Fitting a minibinder to a bacterial CAP domain

The site on this CAP domain-containing protein from Streptomycetaceae posed a mixed chemical problem. Aromatic and aliphatic side chains lay among histidines, glutamates and loop backbone, so a binder had to cover nonpolar surface without stranding the polar groups beside it. The structures and binding outcomes described here were all computed, with no affinity measurements behind them.

The target sequence was: MPSTVTFDAGVDQRMLARLNKHRRELGLREVKFGADQSKAARECVKVNLDGHNFEHCGHEVLQTGGGSPEEIVDGWFWSPGHKQALTYDSSTYAGAAFGTDAEGTVIAAINIDY

The starting design, a helical minibinder of 81 residues, was: KVALRDAQQATRKVSRLSKAEKKAFHAFLIRFSSVEEITEADGREFLRRFPELALEGGLSAAEQLKIHFNVFMGPADAMHR

In silico complex, binder last:
């Protein structure tokens, strides 16, 4: 059955840029776009929206509900568990996914290596 | 397992908190390492401290805190690095 979830690559890129702003401010190297991380993030968002669930699939931060991509990432940095996942100095690749279903429901994710 | 409807409710209620209240909320959550540590007494304390975060739907106090934990804490392995 085809998914009704759509993604916004421009929003994804803004999320990664904001992540890297926070990482630079903490003295961490920037992460690069990772195709594997992007695929994993999109798959997790799609499965949760399609199934009406909110569960982790791997090493990602998740949020339901909107806001600007910058507000979403800032919110994760205010959350100690989310911030921990985004701030390993060993991370090199990340992929963001901002997904919306046909009803306008949003789940956003960043999957990141460590 | 968290239903999306419950996560949406939790997210909306937390979004209405002031910055200081959000800070206190996150400080409360970090006392737990996993959802399995959360007891009914923990849930009752949570709802007493943050009555505005109570979830609709006939959920026990422990269930409500567990939902907030699952929504607002990162993946489990991030806490053990």
């Amino acid at each position: 059955m085809p998914s009704t979830v759509t993604f916004d690559a421009g929003v994804d890129q803004r999320m990664l840029a904001r992540l890297n702003k926070h990482r630079r401010e903490l003295g961490l190297r920037e992460v690069k776009f990772g195709a594997d991380q992007s695929k994993a993030a999109r798959e997790c968002v799609k499965v949760n929206l399609d199934g009406h669930n909110f569960e982790h699939c791997g090493h990602e931060v998740l949020q339901t509900g909107g806001g600007s991509p910058e507000e979403i990432v800032d919110g994760w940095f205010w959350s100690p568990g989310h911030k921990q996942a985004l701030t390993y100095d060993s991370s090199t690749y990340a992929g963001a996914a901002f997904g919306t279903d046909a009803e306008g429901t949003v789940i956003a994710a960043i999957n990141i290596d460590y | 397992k968290v239903a999306l409807r419950d996560a949406q409710q939790a997210t909306r209620k937390v979004s209405r908190l002031s910055k200081a209240e959000k800070k206190a909320f996150h400080a409360f959550l970090i006392r737990f390492s996993s959802v399995e540590e959360i007891t009914e007494a923990d849930g009752r304390e949570f709802l007493r401290r943050f009555p505005e975060l109570a979830l609709e739907g006939g959920l026990s106090a422990a269930e409500q805190l567990k939902i907030h934990f699952n929504v607002f804490m990162g993946p489990a392995d991030a806490m053990h690095r």

Each variant was compared with the working design, the best one up to that point. The first carried p.Lys22Arg in the binder's second helix, where the lysine had no steady contact with the target. When introduced, the mutation had essentially no effect on predicted binding. Arginine found no lasting partner either, and lysine stayed.

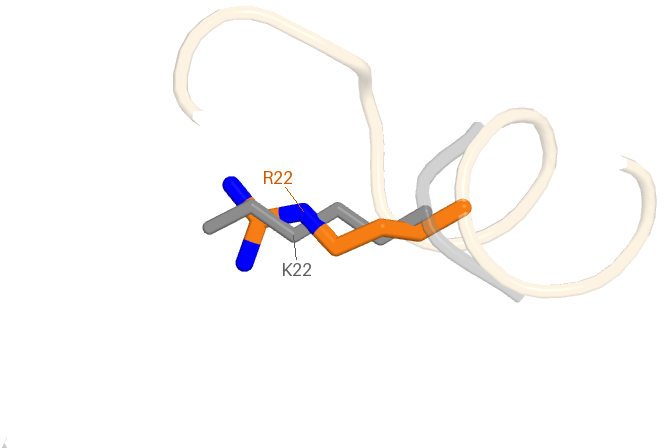
The site of p.Lys22Arg, with the old side chain gray and the new one orange; target residues, blue in close-ups, are too distant to appear here. Only one of the repeated predictions is pictured each time, with dashes for its possible hydrogen bonds; the discussion ignores those that don't recur across predictions.

In the first helix, p.Ala7Thr changed an alanine that rested against target Phe54. With it, the binder was predicted to grip the target far worse. No reliable bound arrangement emerged, so I could only infer that a branched, polar side chain fitted badly where a methyl group had met the ring.

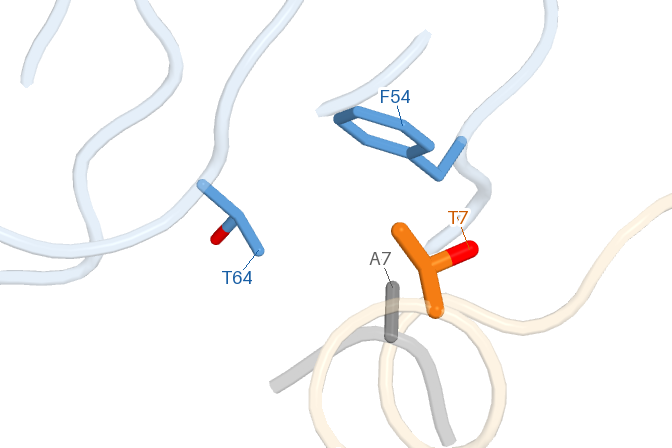
Mutation p.Ala7Thr with target Phe54 and Thr64.

Nearby, p.Leu4Tyr replaced a leucine that lay against target His52, Asn53, Phe54 and Ile107 and shared a backbone hydrogen bond with His52. This variant was expected to bind much less tightly. It could not be placed with confidence, perhaps because the long, rigid phenol did not fit the space that leucine had filled.

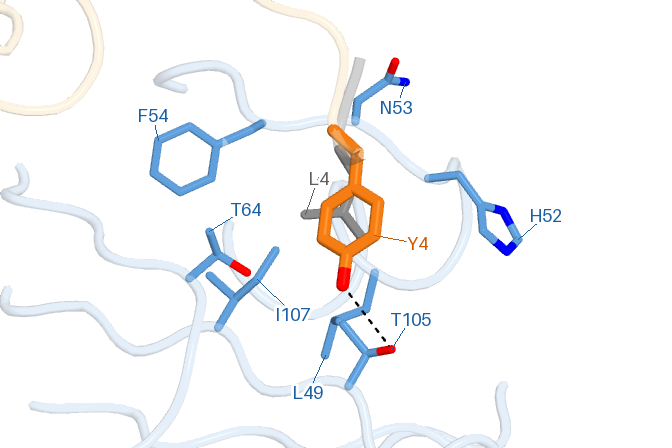
Mutation p.Leu4Tyr amid target His52, Asn53, Phe54 and Ile107.

One helical turn along, p.Gln8Val altered a residue touching target Thr64. With it applied, predicted binding was reduced. Valine still met Thr64 and binder Leu4 gained neighbors, but the backbone of binder Val2 lost its hydrogen bond to target Glu55. Valine's weaker preference for a helix may have contributed.

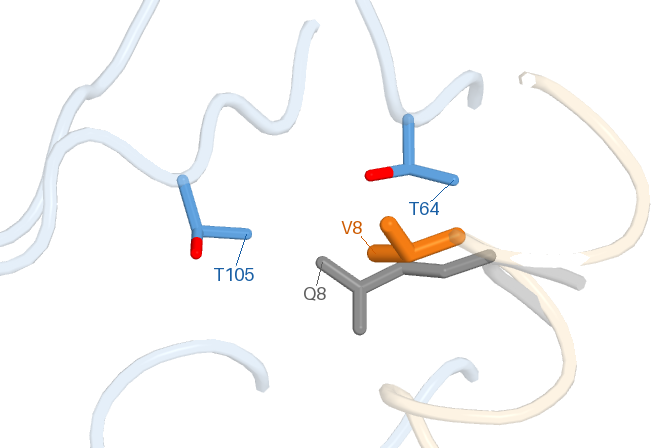
Mutation p.Gln8Val beside target Thr64 and Thr105.

At the amino terminus, p.Lys1Arg exchanged a lysine lying along target Asn53 and Glu55. It likely left complex formation unaffected. The new residue gave up Asn53 but still touched Glu55 and bonded to it through the backbone, apparently an even trade.

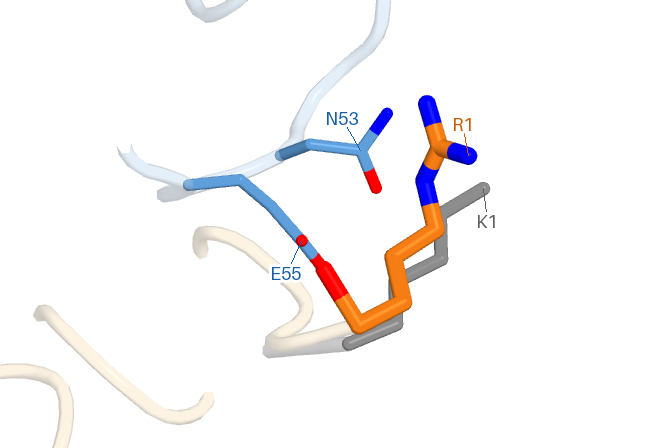
Mutation p.Lys1Arg with target Asn53 and Glu55.

The mutation p.Leu4Asn put a small amide in place of the leucine nestled against target Phe54 and Ile107. When introduced, it severely impaired modelled binding. There was no trustworthy complex to inspect. Since asparagine is roughly leucine's shape, I suspected that the position needed nonpolar character as well as a suitable size.

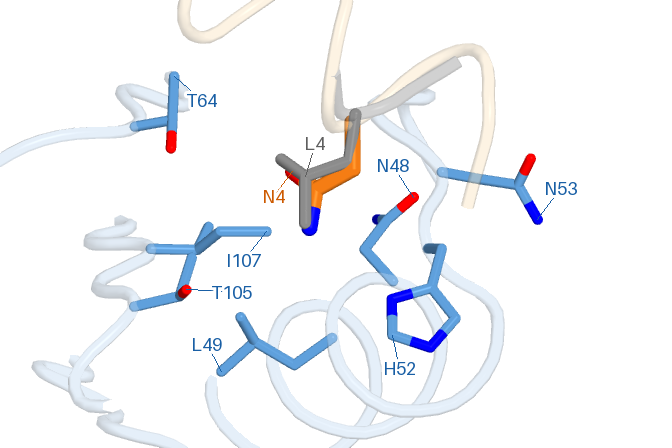
Mutation p.Leu4Asn, laid onto the earlier design's pose, with target Leu49, His52, Asn53 and Ile107.

In the fourth helix, p.Phe72Asn changed a residue whose steady contact was a hydrogen bond from its backbone to target Ser79. With it, the binder was predicted to grip better. That bond survived, and the backbone of binder Met73 gained one to target His56. Removing the bulky ring may have let this stretch settle against the target. Asn72 entered the working design.

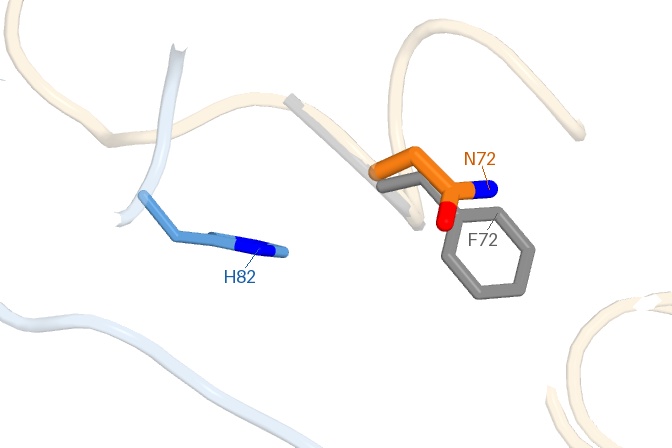
Mutation p.Phe72Asn near target His82.

Back in the first helix, p.Ser15Arg lengthened a residue with no regular target partner. The variant was expected to bind less tightly. Arginine only grazed target Gln63, Gly65 and Gly66, while binder Ile30 lost touch with target Pro80. Possibly the large charged group disturbed the seating and earned little in return.

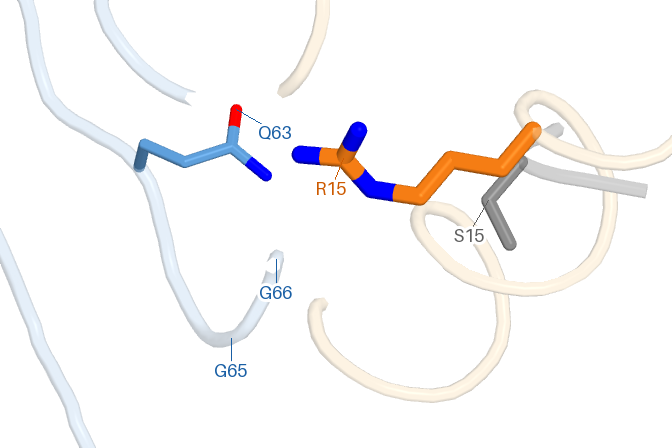
Mutation p.Ser15Arg with target Gln63, Gly65 and Gly66.

In the binder's tail loop, p.Met79Leu replaced a methionine that just brushed target Gln84. With it applied, binding was presumably maintained. Leucine made no persistent contact, as suited a peripheral position. The backbone bond from binder Val2 to target Glu55, lost when Asn72 came in, returned without evident benefit, and methionine stayed.

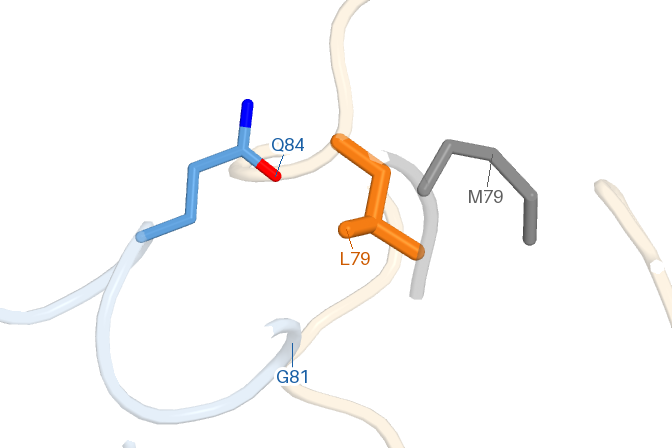
Mutation p.Met79Leu, with the old binder laid onto the new pose, near target Gly81 and Gln84.

Earlier in that loop, p.Pro75Tyr replaced a proline seated against target His56, His59, Glu60 and Ala85. It likely disfavored complex formation. Tyrosine touched target Gly58 and His59 but missed the proline's other partners, suggesting that the larger ring could not occupy the same seat.

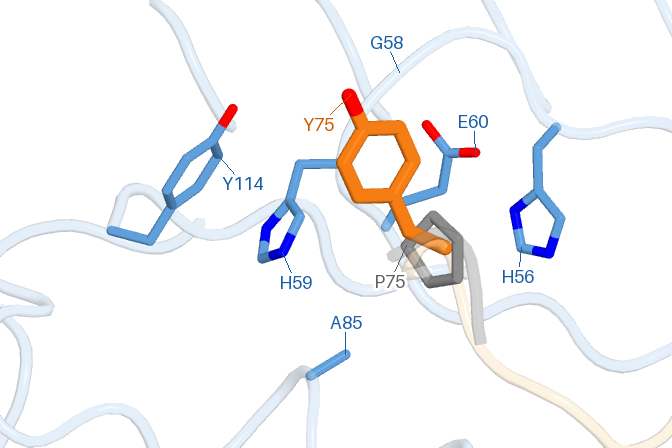
Mutation p.Pro75Tyr among target His56, Gly58, His59, Glu60 and Ala85.

Next, p.Met73Glu put a charge on the loop residue whose backbone bonded to target His56. When introduced, it improved predicted binding. The backbone now bonded to target His82 as well. No salt bridge appeared, so glutamate may have acted indirectly, favoring a loop conformation that presented its main chain to both histidines. Glu73 joined Asn72 in the working design.

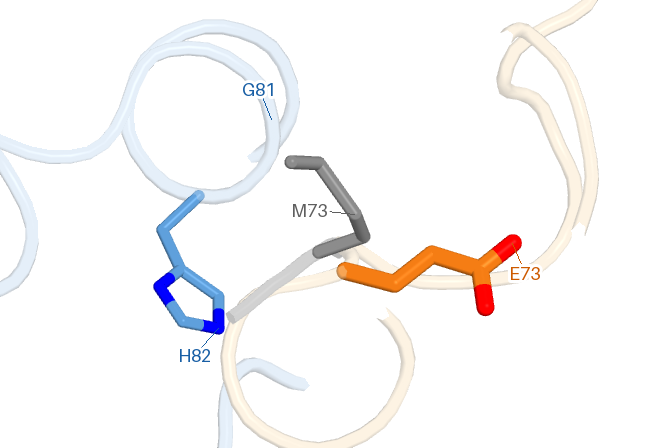
Mutation p.Met73Glu beside target Gly81 and His82.

In the second helix, p.Ile30Glu changed an isoleucine leaning on target Pro80. With it, the modelled grip was about the same. Glutamate still lay against the proline, probably because its methylene groups could supply so modest a contact. The working design kept isoleucine.

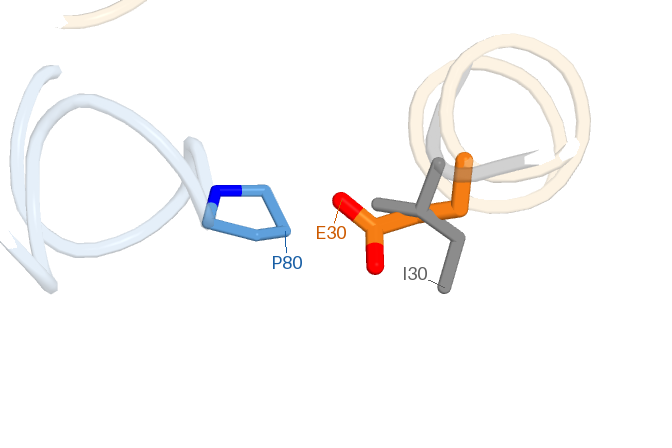
Mutation p.Ile30Glu with target Pro80.

The mutation p.Lys22Arg then came up in the updated working design, where the lysine still lacked a steady partner. The binder was expected to bind about as tightly. Arginine now skimmed target Gly75 and Trp78, seemingly too lightly to matter, and was not kept.

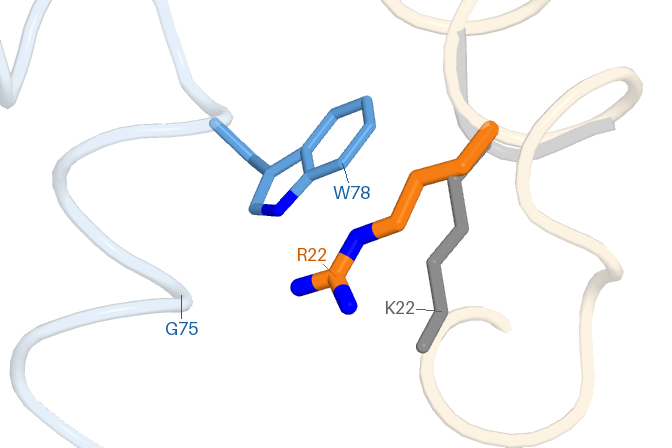
Mutation p.Lys22Arg near target Gly75 and Trp78.

Just ahead of the first helix, p.Ala3Pro stiffened a residue in glancing contact with target His52 and Asn53. With it applied, binding was presumably unchanged. Proline touched the same residues just as faintly. Binder Ala78 and Met79 picked up contacts with target Tyr114, to no apparent advantage, and alanine remained.

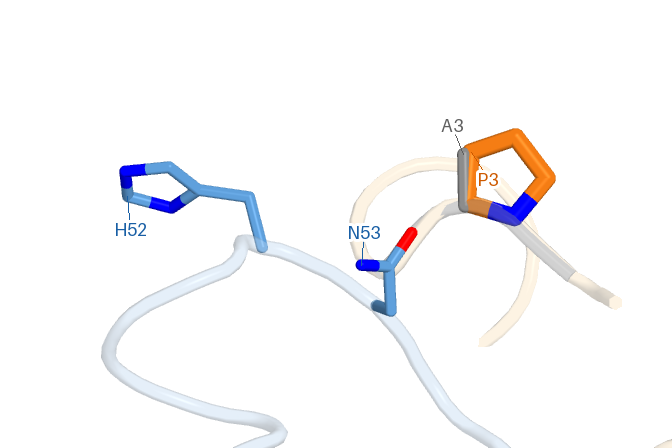
Mutation p.Ala3Pro beside target His52 and Asn53.

With p.Ala7Tyr, an aromatic ring replaced the methyl group facing target Phe54. This was predicted to disfavor complex formation strongly. Tyrosine still touched Phe54, but binder Val2 lost its backbone pairing with that residue, and binder Thr11 shifted from target Thr64 to Gln63. Taken with the threonine result, this suggested there was little room for anything larger than alanine.

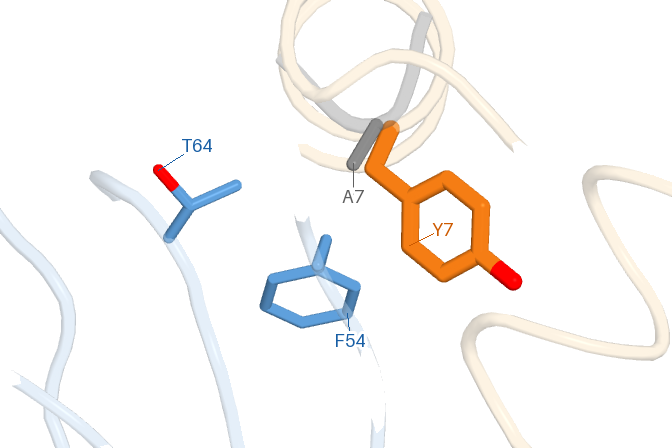
Mutation p.Ala7Tyr with target Phe54 and Thr64.

The mutation p.Asn72Ser shortened the fourth-helix residue whose backbone bonded to target Ser79. When introduced, it had no appreciable effect on computed binding. Serine preserved the bond, so the earlier gain probably came from trading phenylalanine for something small and polar, with no special need for an amide. Asn72 stayed.

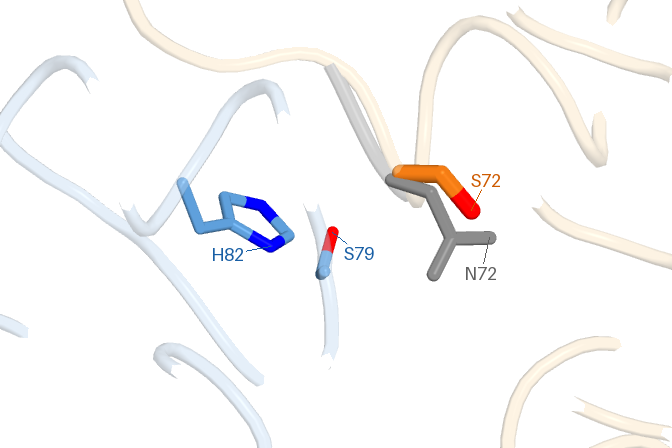
Mutation p.Asn72Ser near target Ser79 and His82.

With p.Leu4Glu, an acid took the leucine's place among target His52, Asn53, Phe54 and Ile107. The predicted grip was far worse. Glutamate kept the backbone pairing with His52 and added a hydrogen bond to it, but lost Phe54 and Ile107 and sat close to target Asp101. Lost hydrophobic packing and repulsion between the acids plausibly outweighed the new bond.

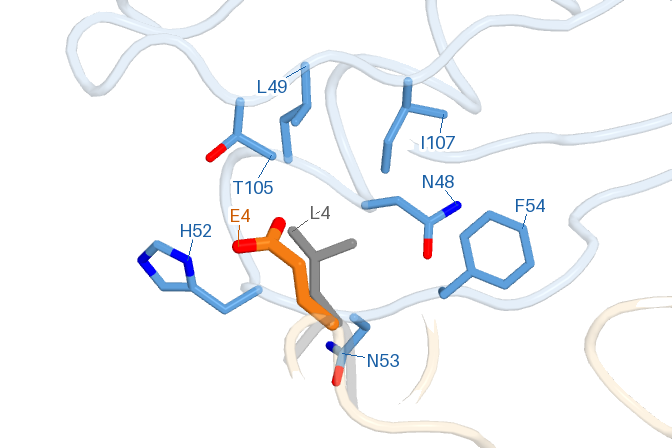
Mutation p.Leu4Glu amid target His52, Asn53, Phe54, Thr105 and Ile107.

In the tail loop, p.Pro75Gly removed the ring that met target His56, His59, Glu60 and Ala85. The variant was expected to bind less tightly. Glycine formed a backbone hydrogen bond with Glu60, but the packing disappeared and the loop was probably looser. As with tyrosine, new contacts did not seem to replace proline's compact fit.

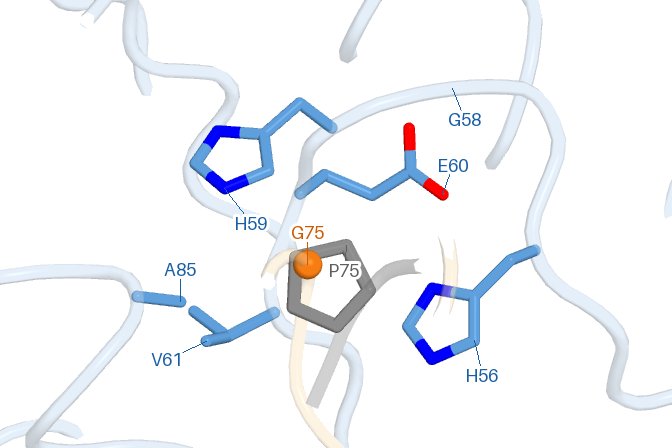
Mutation p.Pro75Gly among target His56, His59, Glu60 and Ala85.

Next door, p.Gly74Tyr added a side chain where glycine had lightly touched target His56, Gly81 and His82. With it applied, predicted binding was greatly reduced. Tyrosine reached target Glu60, Val61 and Ala85, but binder Glu73 lost its bond to His82 and binder Pro75 lost Glu60. The ring apparently made room for itself at its neighbors' expense.

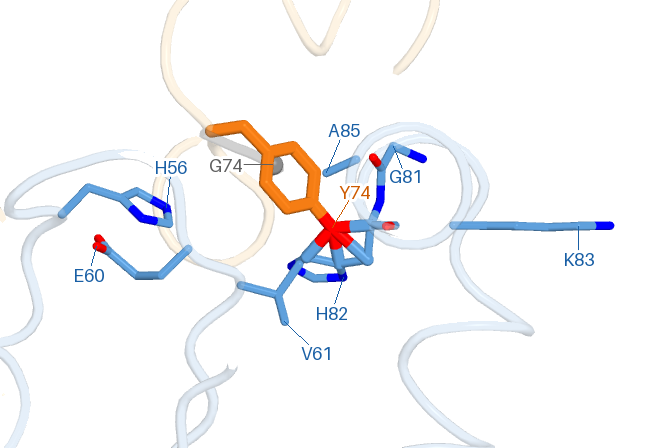
Mutation p.Gly74Tyr with target His56, Glu60, Val61, His82 and Ala85.

The best design overall carried p.Phe72Asn and p.Met73Glu. It had a confidently modelled interface and was predicted to bind far better than the starting design.

Its sequence was: KVALRDAQQATRKVSRLSKAEKKAFHAFLIRFSSVEEITEADGREFLRRFPELALEGGLSAAEQLKIHFNVNEGPADAMHR

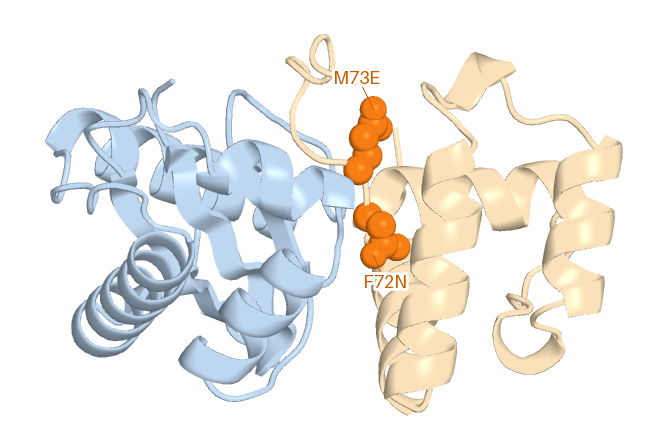
The whole final complex, with the target pale blue, the binder pale orange, and the side chains from p.Phe72Asn and p.Met73Glu as orange spheres.

Taken together, the predictions favored a binder anchored by two closely fitted segments. Near the amino terminus, binder Val2 and Leu4 paired their backbones with target Phe54 and His52, respectively. Position 4 called for a medium aliphatic side chain against target Phe54 and Ile107, since aromatic, amide and acidic replacements all fared much worse. Position 7 called for the smallness of alanine, and position 8 preferred glutamine to valine.

In the other segment, the predictions favored a small polar residue at binder position 72, glutamate over methionine at 73, glycine at 74 and proline at 75. This stretch offered its backbone to target Ser79, His56 and His82 and seated the proline against His56, His59, Glu60 and Ala85. The second helix covered target Trp78 through Pro80, and binder positions 1, 3, 22, 30 and 79 tolerated the substitutions tried. The changes to avoid were added bulk at binder positions 7, 15, 74 and 75, and any trade of the packing of Leu4 or Pro75 for an extra hydrogen bond.